The target was the pentacotripeptide-repeat region of a PRORP domain-containing protein from Arundo donax.

Target sequence: MDSAMRILDQMLLANLTPRITIHTAFIKGYLHTGRIEDACKYVSDMSTRDRHSVNRNYSLLAKLLQKSGRAIDAGRVLYELMEKGLRPDHSAYVKVAKDLHKMGRGDLASELKWMFQRFSVHADMGR

Starting nanobody, numbered sequentially along the chain: DVQLQASGGGSVQAGGSLRLSCVASQNILNIFFMGWYRQVPGSQRERVALIGSGGAFYAGSVEGRFTISRDNAKNSIYLQMNNLKPEDSAVYYCRALADRDYWGQGTQVTVSS

In silico complex, binder last:
Amino acid sequence: MDSAMRILDQMLLANLTPRITIHTAFIKGYLHTGRIEDACKYVSDMSTRDRHSVNRNYSLLAKLLQKSGRAIDAGRVLYELMEKGLRPDHSAYVKVAKDLHKMGRGDLASELKWMFQRFSVHADMGR
Amino acid sequence: DVQLQASGGGSVQAGGSLRLSCVASQNILNIFFMGWYRQVPGSQRERVALIGSGGAFYAGSVEGRFTISRDNAKNSIYLQMNNLKPEDSAVYYCRALADRDYWGQGTQVTVSS
């Protein structure tokens, strides 16, 4: 992790944008060590550098949180993304909502569904 | 332990305004959102407005007429209801969804033609 952080810093100083596989590796590393706030900060920092990737980066974070068994944290990420007026990746939303139901948090899943339906634009999905 | 207290309901003519208040008895940690819901007898409780850390969501039937706001220092949310219509008549409930689901008692809103 520390060596990877030094390489990332060198990339950023050289004005290089990390690929999605780099983001995946760092987020997984943070989540594996229970460092959820650091994973969120990483996504926030990378999204500030590249605003057109905000939706993709936060959807990736939510998906990885869900795969790590942290569906409640993933739900918070999706909720906050929708508060910003951005539509989450449909696949990430579906998986998170499903896991919330399985863990007895259908109350959260119900509200996320209502919010997501207000952002659903099927005509725009093919773009 | 934590209690939500809703107030500000009443009777008003169509076109009028009301302001609802909801106060938590103590700070609630890890809130996902707070919001207002309403219920007409014989129907399910429906969403009116939700507010999180940075934004608000509204039901289509109230958008542009109602404004939800939040005051973290007072552990409170408010609902400013303008241009009220008879179909807005209901019992209004406030909610805080966190690690637990907190509901207030209702406050009646009655809008006459």

Every structure and binding effect described here was computed rather than measured.

The first variant carried Phe57Leu in the binder's CDR2, where the phenyl ring lay against the target's Met82, Glu83, Trp114, Met115 and Phe119. The short version for Phe57Leu: likely worse binding. Leucine reached only Met115, and binder Arg47, Gly52 and Ser53 lost hydrogen bonds. This broad, mostly hydrophobic patch probably needed a larger, flatter side chain. The starting design remained the parent sequence, the best so far and the basis for further edits.

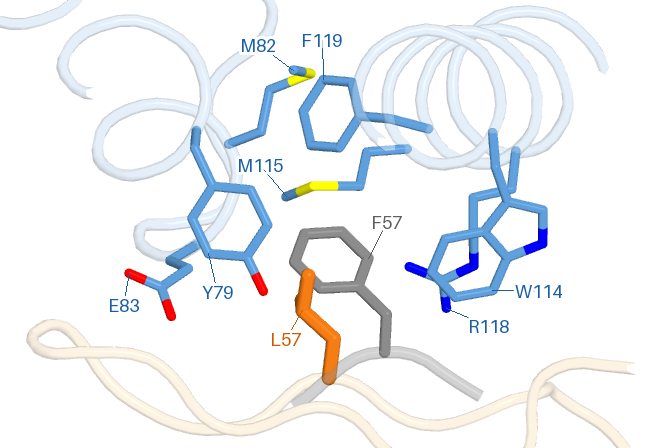
Phe57Leu near target Met82, Trp114, Met115 and Phe119, with the old side chain gray, the new one orange and target residues blue. Only one of the repeated predictions is pictured each time, with dashes for its possible hydrogen bonds; some don't hold up in repeat predictions, and the text doesn't count them.

Leu50Asn changed a CDR2 residue that rested on the target's Trp114. Compared with the parent sequence, it was predicted to roughly preserve affinity. Asparagine only grazed target Tyr79 and Trp114, and binder Tyr37 and Arg47 lost hydrogen bonds. Added packing by binder Phe32, Phe57 and Leu97 may have compensated. The edit was not kept.

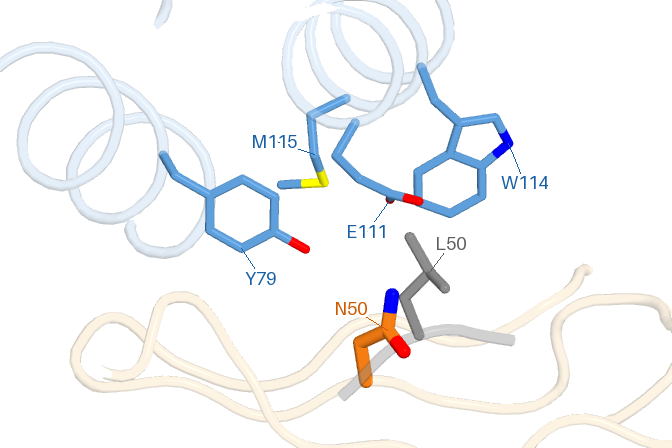
Leu50Asn with target Tyr79, Glu111, Trp114 and Met115.

The next variant combined Gly54Leu in CDR2 with Leu97Phe in CDR3. The glycine had skimmed the target's Glu83, while the leucine packed against its Asp107 and Leu108. This form of the binder was predicted to grip the target far less tightly. It could not be placed reliably on the target and was discarded. Both edits added bulk, so crowding was plausible, but neither could be singled out.

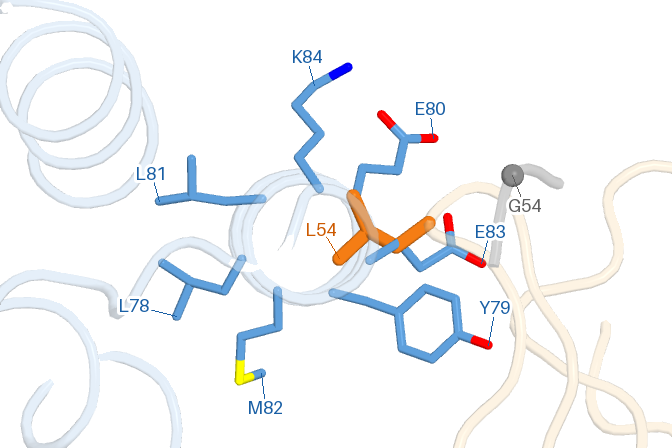
Gly54Leu laid onto the earlier design's pose, near target Tyr79, Met82 and Glu83.

Ile31Glu in CDR1 was paired with Tyr58Glu in CDR2. The original residues made backbone hydrogen bonds to the target's Arg76 and Arg118, respectively. For this binder, the pair was predicted to hinder binding. Glu31 retained its backbone bond, but Glu58 had no lasting contact, and binder Ser53 let go of target Glu83. Neither glutamate formed a salt bridge, so placing acids near arginines apparently offered nothing to offset the losses. The parent sequence stood.

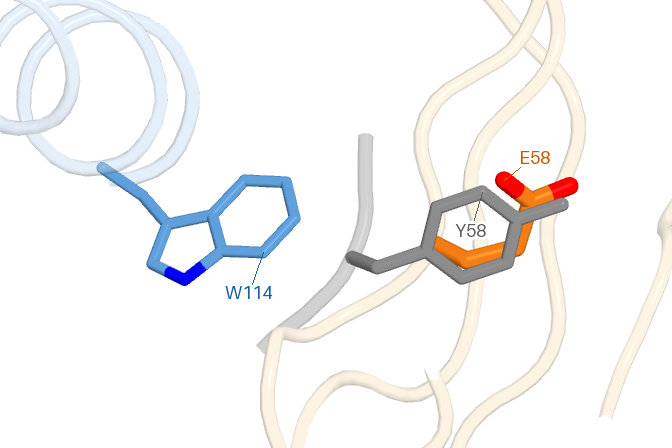
Tyr58Glu with target Trp114.

Phe33Ser in CDR1 came together with Asp101Ser in CDR3. The phenylalanine had packed against the target's Tyr79, Glu111 and Met115, and the aspartate sat near the like-charged target Asp107. The short version for this pair: likely better binding. Ser33 still touched Tyr79 and now hydrogen-bonded to Glu111, while Ser101 only brushed Asp107. Giving a carboxylate a polar partner and removing a charge repulsion could each have contributed, although their effects were not separated. This variant became the parent sequence.

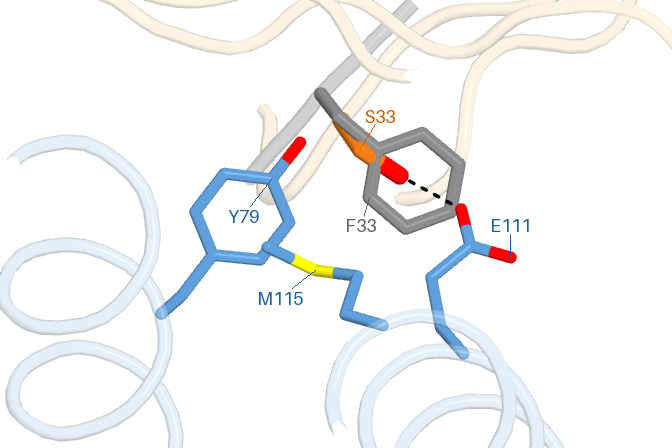
Phe33Ser with target Tyr79, Glu111 and Met115.

Leu50Tyr replaced the CDR2 leucine, which now contacted the target's Glu111 as well as Trp114. Against the new parent sequence, it was predicted to reduce affinity greatly. Tyrosine touched the same residues, but elsewhere in CDR2, Gly52 and Tyr58 lost their backbone bonds to target Glu83 and Arg118, and Phe57 left target Met82. The larger ring may have nudged the loop out of position. The leucine stayed.

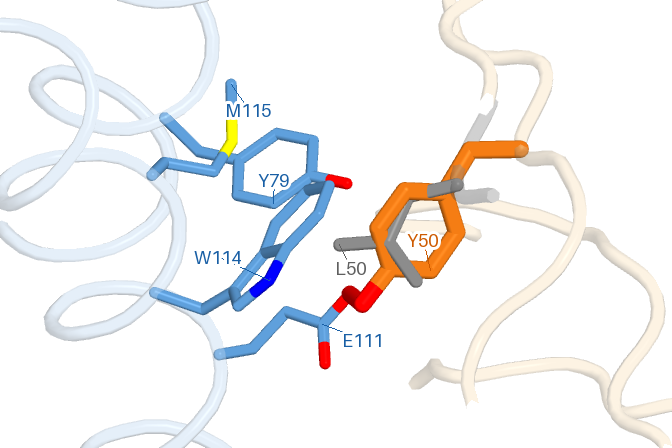
Leu50Tyr among target Tyr79, Glu111, Trp114 and Met115.

Another variant joined Leu97Phe to Ser101Arg, both in CDR3. Leu97 lay against the target's Asp107, Leu108 and Glu111, and Ser101 made marginal contact with Asp107. In the model, this form of the binder held the target much less tightly. No dependable binding arrangement emerged, although arginine might have complemented the aspartate's charge, and the variant was dropped. Leu97Phe had now appeared in both variants that could not be placed, which cast suspicion on the ring without isolating its effect.

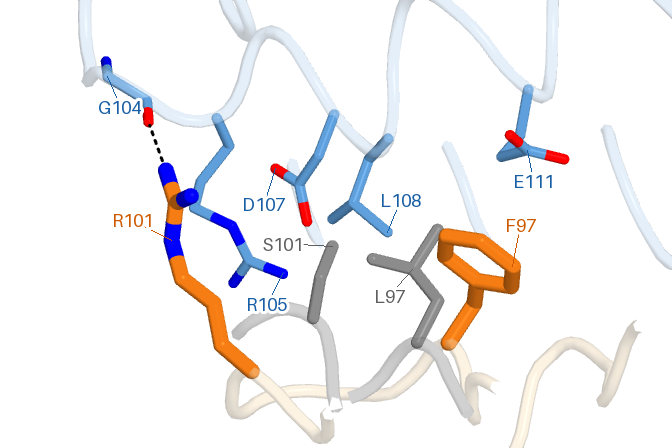
Leu97Phe and Ser101Arg near target Arg105, Asp107, Leu108 and Glu111.

Ile31Leu altered the CDR1 residue whose backbone bonded to the target's Arg76. For this binder, the edit was computed to be about neutral. Leu31 kept only a faint contact with Arg76, and binder Gly52 lost its bond to target Glu83. Since isoleucine had interacted through its main chain, the shape of its side chain probably mattered little. The parent sequence was unchanged.

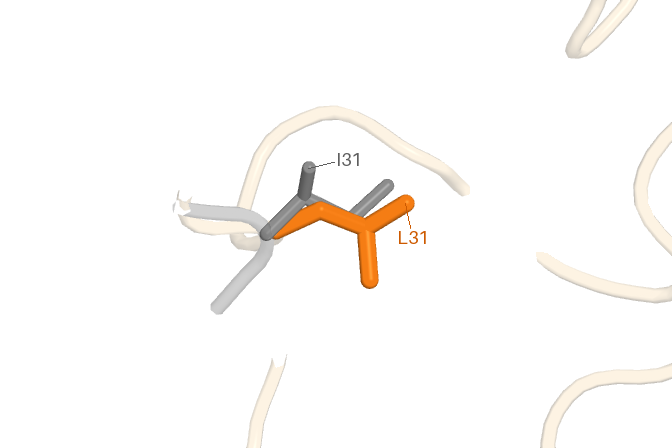
Ile31Leu, with no target residue close enough to be drawn.

Leu50Gln in CDR2 was tried alongside Ser101Trp in CDR3. The leucine rested on the target's Glu111 and Trp114, and the serine lay just within reach of its Asp107. The short version for these edits: likely much worse binding. The model found no convincing pose, and neither edit was kept. Tryptophan might have been too large for the site, or glutamine a poor fit beside Trp114, but there were no contacts to decide between them.

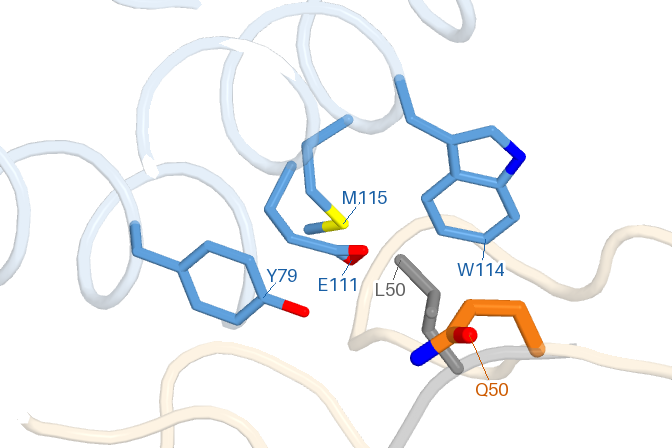
Leu50Gln with target Tyr79, Glu111, Trp114 and Met115.

Ser33Lys replaced the CDR1 serine that touched the target's Tyr79 and hydrogen-bonded to its Glu111. Relative to the parent sequence, it was expected to reduce affinity. Lysine remained against Tyr79 but formed a salt bridge with target Glu83 in place of the Glu111 bond, while binder Ser53 lost its hydrogen bonds to Glu83. The long side chain seemed to gain its charge pair at the expense of existing interactions. Serine was retained.

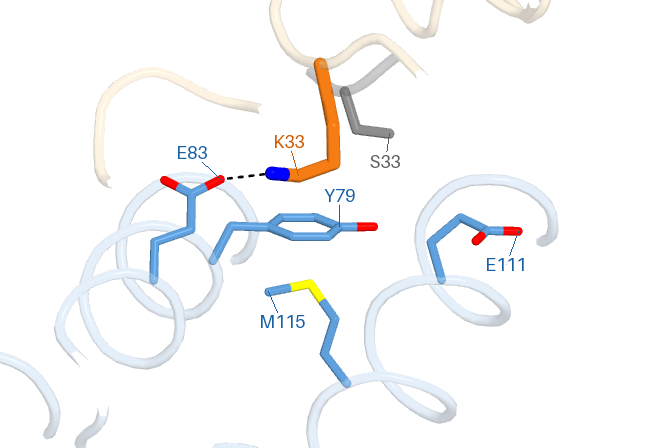
Ser33Lys with target Tyr79, Glu83, Glu111 and Met115.

Phe32Ser edited the adjacent CDR1 position, whose ring nestled among the target's Gly75, Arg76, Tyr79, Leu108 and Leu112. The Phe32Ser form of the binder was predicted to grip the target far more weakly. It had no trustworthy pose and was set aside. A small polar side chain presumably left this largely nonpolar pocket between helices unfilled, and because the edit came alone, it pointed to Phe32 as an anchor.

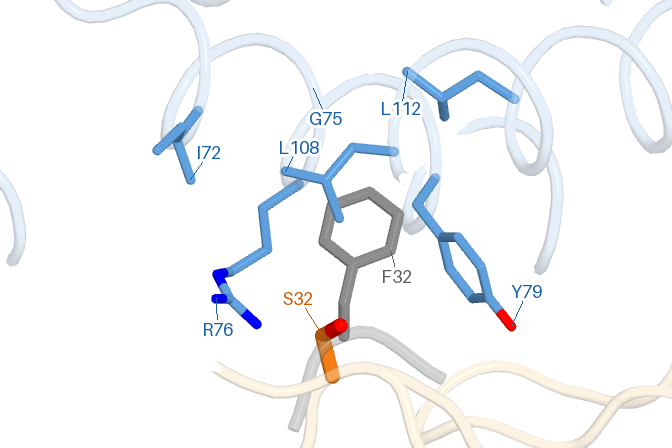
Phe32Ser laid onto the earlier design's pose, among target Ile72, Gly75, Arg76, Tyr79, Leu108 and Leu112.

Ser101Thr added a methyl group to the CDR3 serine that grazed the target's Asp107. For this binder, the edit was predicted to make little difference to binding. Threonine hydrogen-bonded to Asp107, while binder Tyr58 lost its backbone bond to target Arg118. The gain and loss may have cancelled, and a small hydroxyl residue of either kind appeared to fit. The edit was not carried forward.

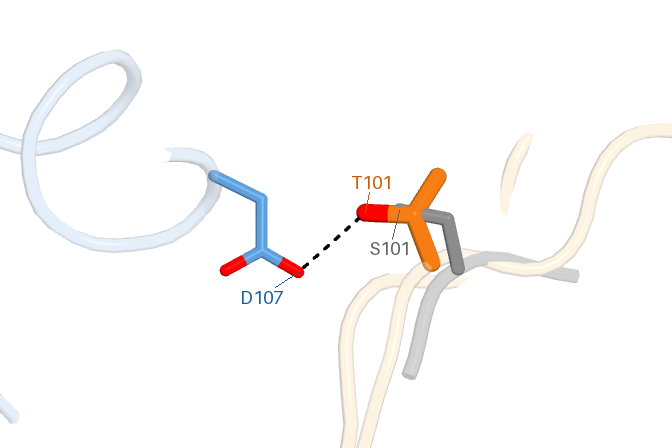
Ser101Thr beside target Asp107.

Phe32Leu in CDR1 was combined with Ala98Phe in CDR3. Phe32 occupied the pocket lined by target Gly75, Arg76, Tyr79, Leu108 and Leu112, and the Ala98 backbone bonded to target Arg105. The short version for this combination: likely far worse binding. Leu32 reached only Arg76 and Leu108, and Phe98 lost the backbone bond, scarcely meeting Arg105. An underfilled pocket would agree with the Phe32Ser result, but either edit could have been responsible. Both were discarded.

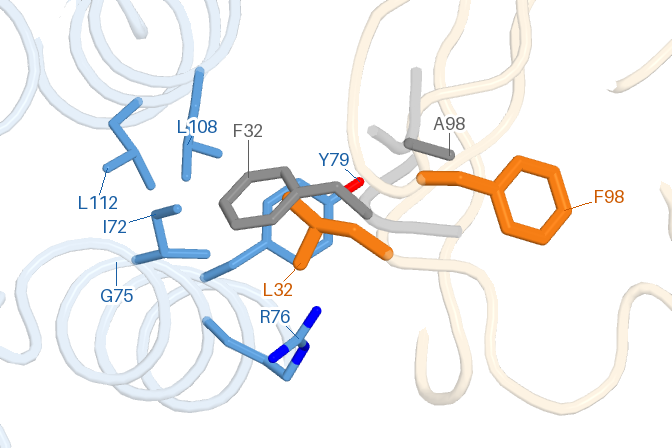
Phe32Leu and Ala98Phe, with target residues including Arg76, Tyr79, Leu108 and Leu112.

Arg95Lys changed the CDR3 residue that formed a salt bridge with the target's Glu111. Compared with the parent sequence, it was predicted to leave affinity about the same. Lysine maintained the bridge, and binder Ser101 gained a hydrogen bond to target Asp107. The positive charge seemed to matter more than which group carried it. Arginine stayed in place.

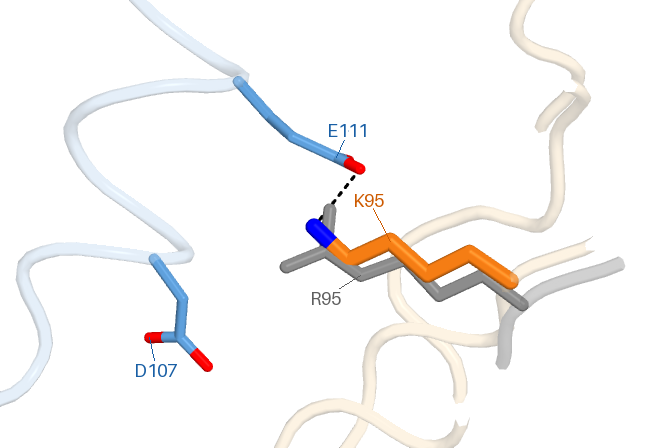
Arg95Lys with target Asp107 and Glu111.

Leu97Thr revisited the CDR3 leucine lying against the target's Asp107, Leu108 and Glu111. This form of the binder was modelled as gripping the target about as tightly. Threonine gave up the Asp107 contact, kept the others and added a hydrogen bond to Glu111. Its methyl and hydroxyl groups plausibly suited a site that mixed nonpolar and acidic residues. The parent sequence kept its leucine.

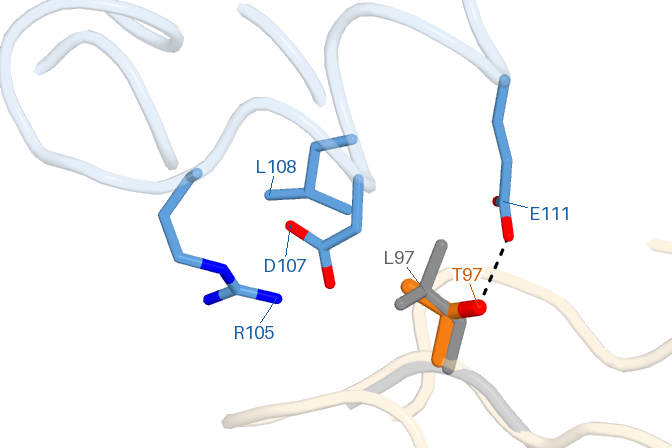
Leu97Thr with target Arg105, Asp107, Leu108 and Glu111.

Ser33Asn replaced the CDR1 serine that packed against the target's Tyr79 and bonded to its Glu111. For this binder, the edit was predicted to help binding. Asparagine preserved both interactions and also hydrogen-bonded to Tyr79. Binder Ser101 gained bonds to target Asp107, although Gly52 and Ser53 lost bonds to target Glu83 and Phe57 left target Met82. The amide was probably long enough to link Tyr79 and Glu111 without reaching past them as lysine had. This variant became the parent sequence.

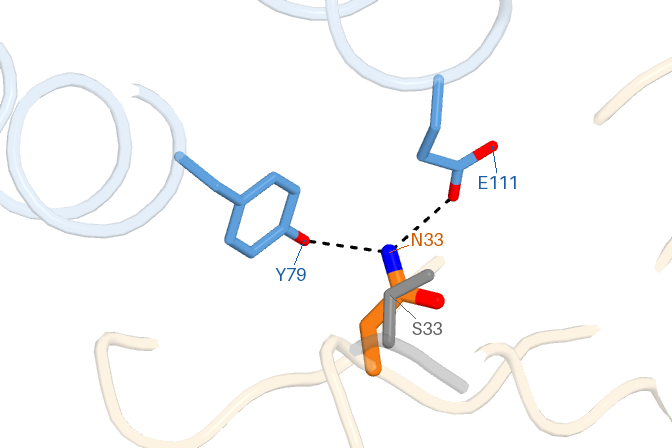
Ser33Asn with target Tyr79 and Glu111.

The best design overall differed from the start by Phe33Asn and Asp101Ser. It was predicted to bind far better than the starting nanobody, with moderate confidence in the modelled interface.

Final sequence: DVQLQASGGGSVQAGGSLRLSCVASQNILNIFNMGWYRQVPGSQRERVALIGSGGAFYAGSVEGRFTISRDNAKNSIYLQMNNLKPEDSAVYYCRALADRSYWGQGTQVTVSS

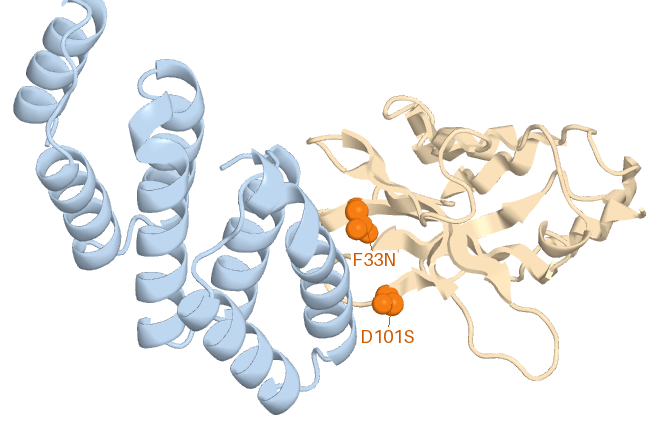
The final complex, with the target pale blue, the binder pale orange and the side chains that differ from the start as orange spheres.

The predictions favored a binder with aromatic anchors on the target's helices: Phe32 against target Ile72, Arg76, Tyr79 and Leu108, and Phe57 against target Trp114 and Met115. They also favored polar partners around the target's Glu111, with salt bridges from binder positions 47 and 95 and hydrogen bonds from Tyr37 and a short, neutral residue at 33, where asparagine did best. Arginine and lysine both served at 95. Near the target's Asp107, the preferred designs had a small, uncharged hydroxyl residue at binder position 101.

Moderate size suited binder positions 50 and 97, where leucine could give way to asparagine and threonine, respectively, with little predicted change. Backbone bonds to the target's Arg76, Glu83, Arg105 and Arg118 completed the interface. The predictions argued against shrinking either aromatic anchor, and against tyrosine at 50 or lysine at 33. They also disfavored bulky replacements at binder positions 54, 97, 98 and 101, though less certainly, since those were only tried in combination with other edits.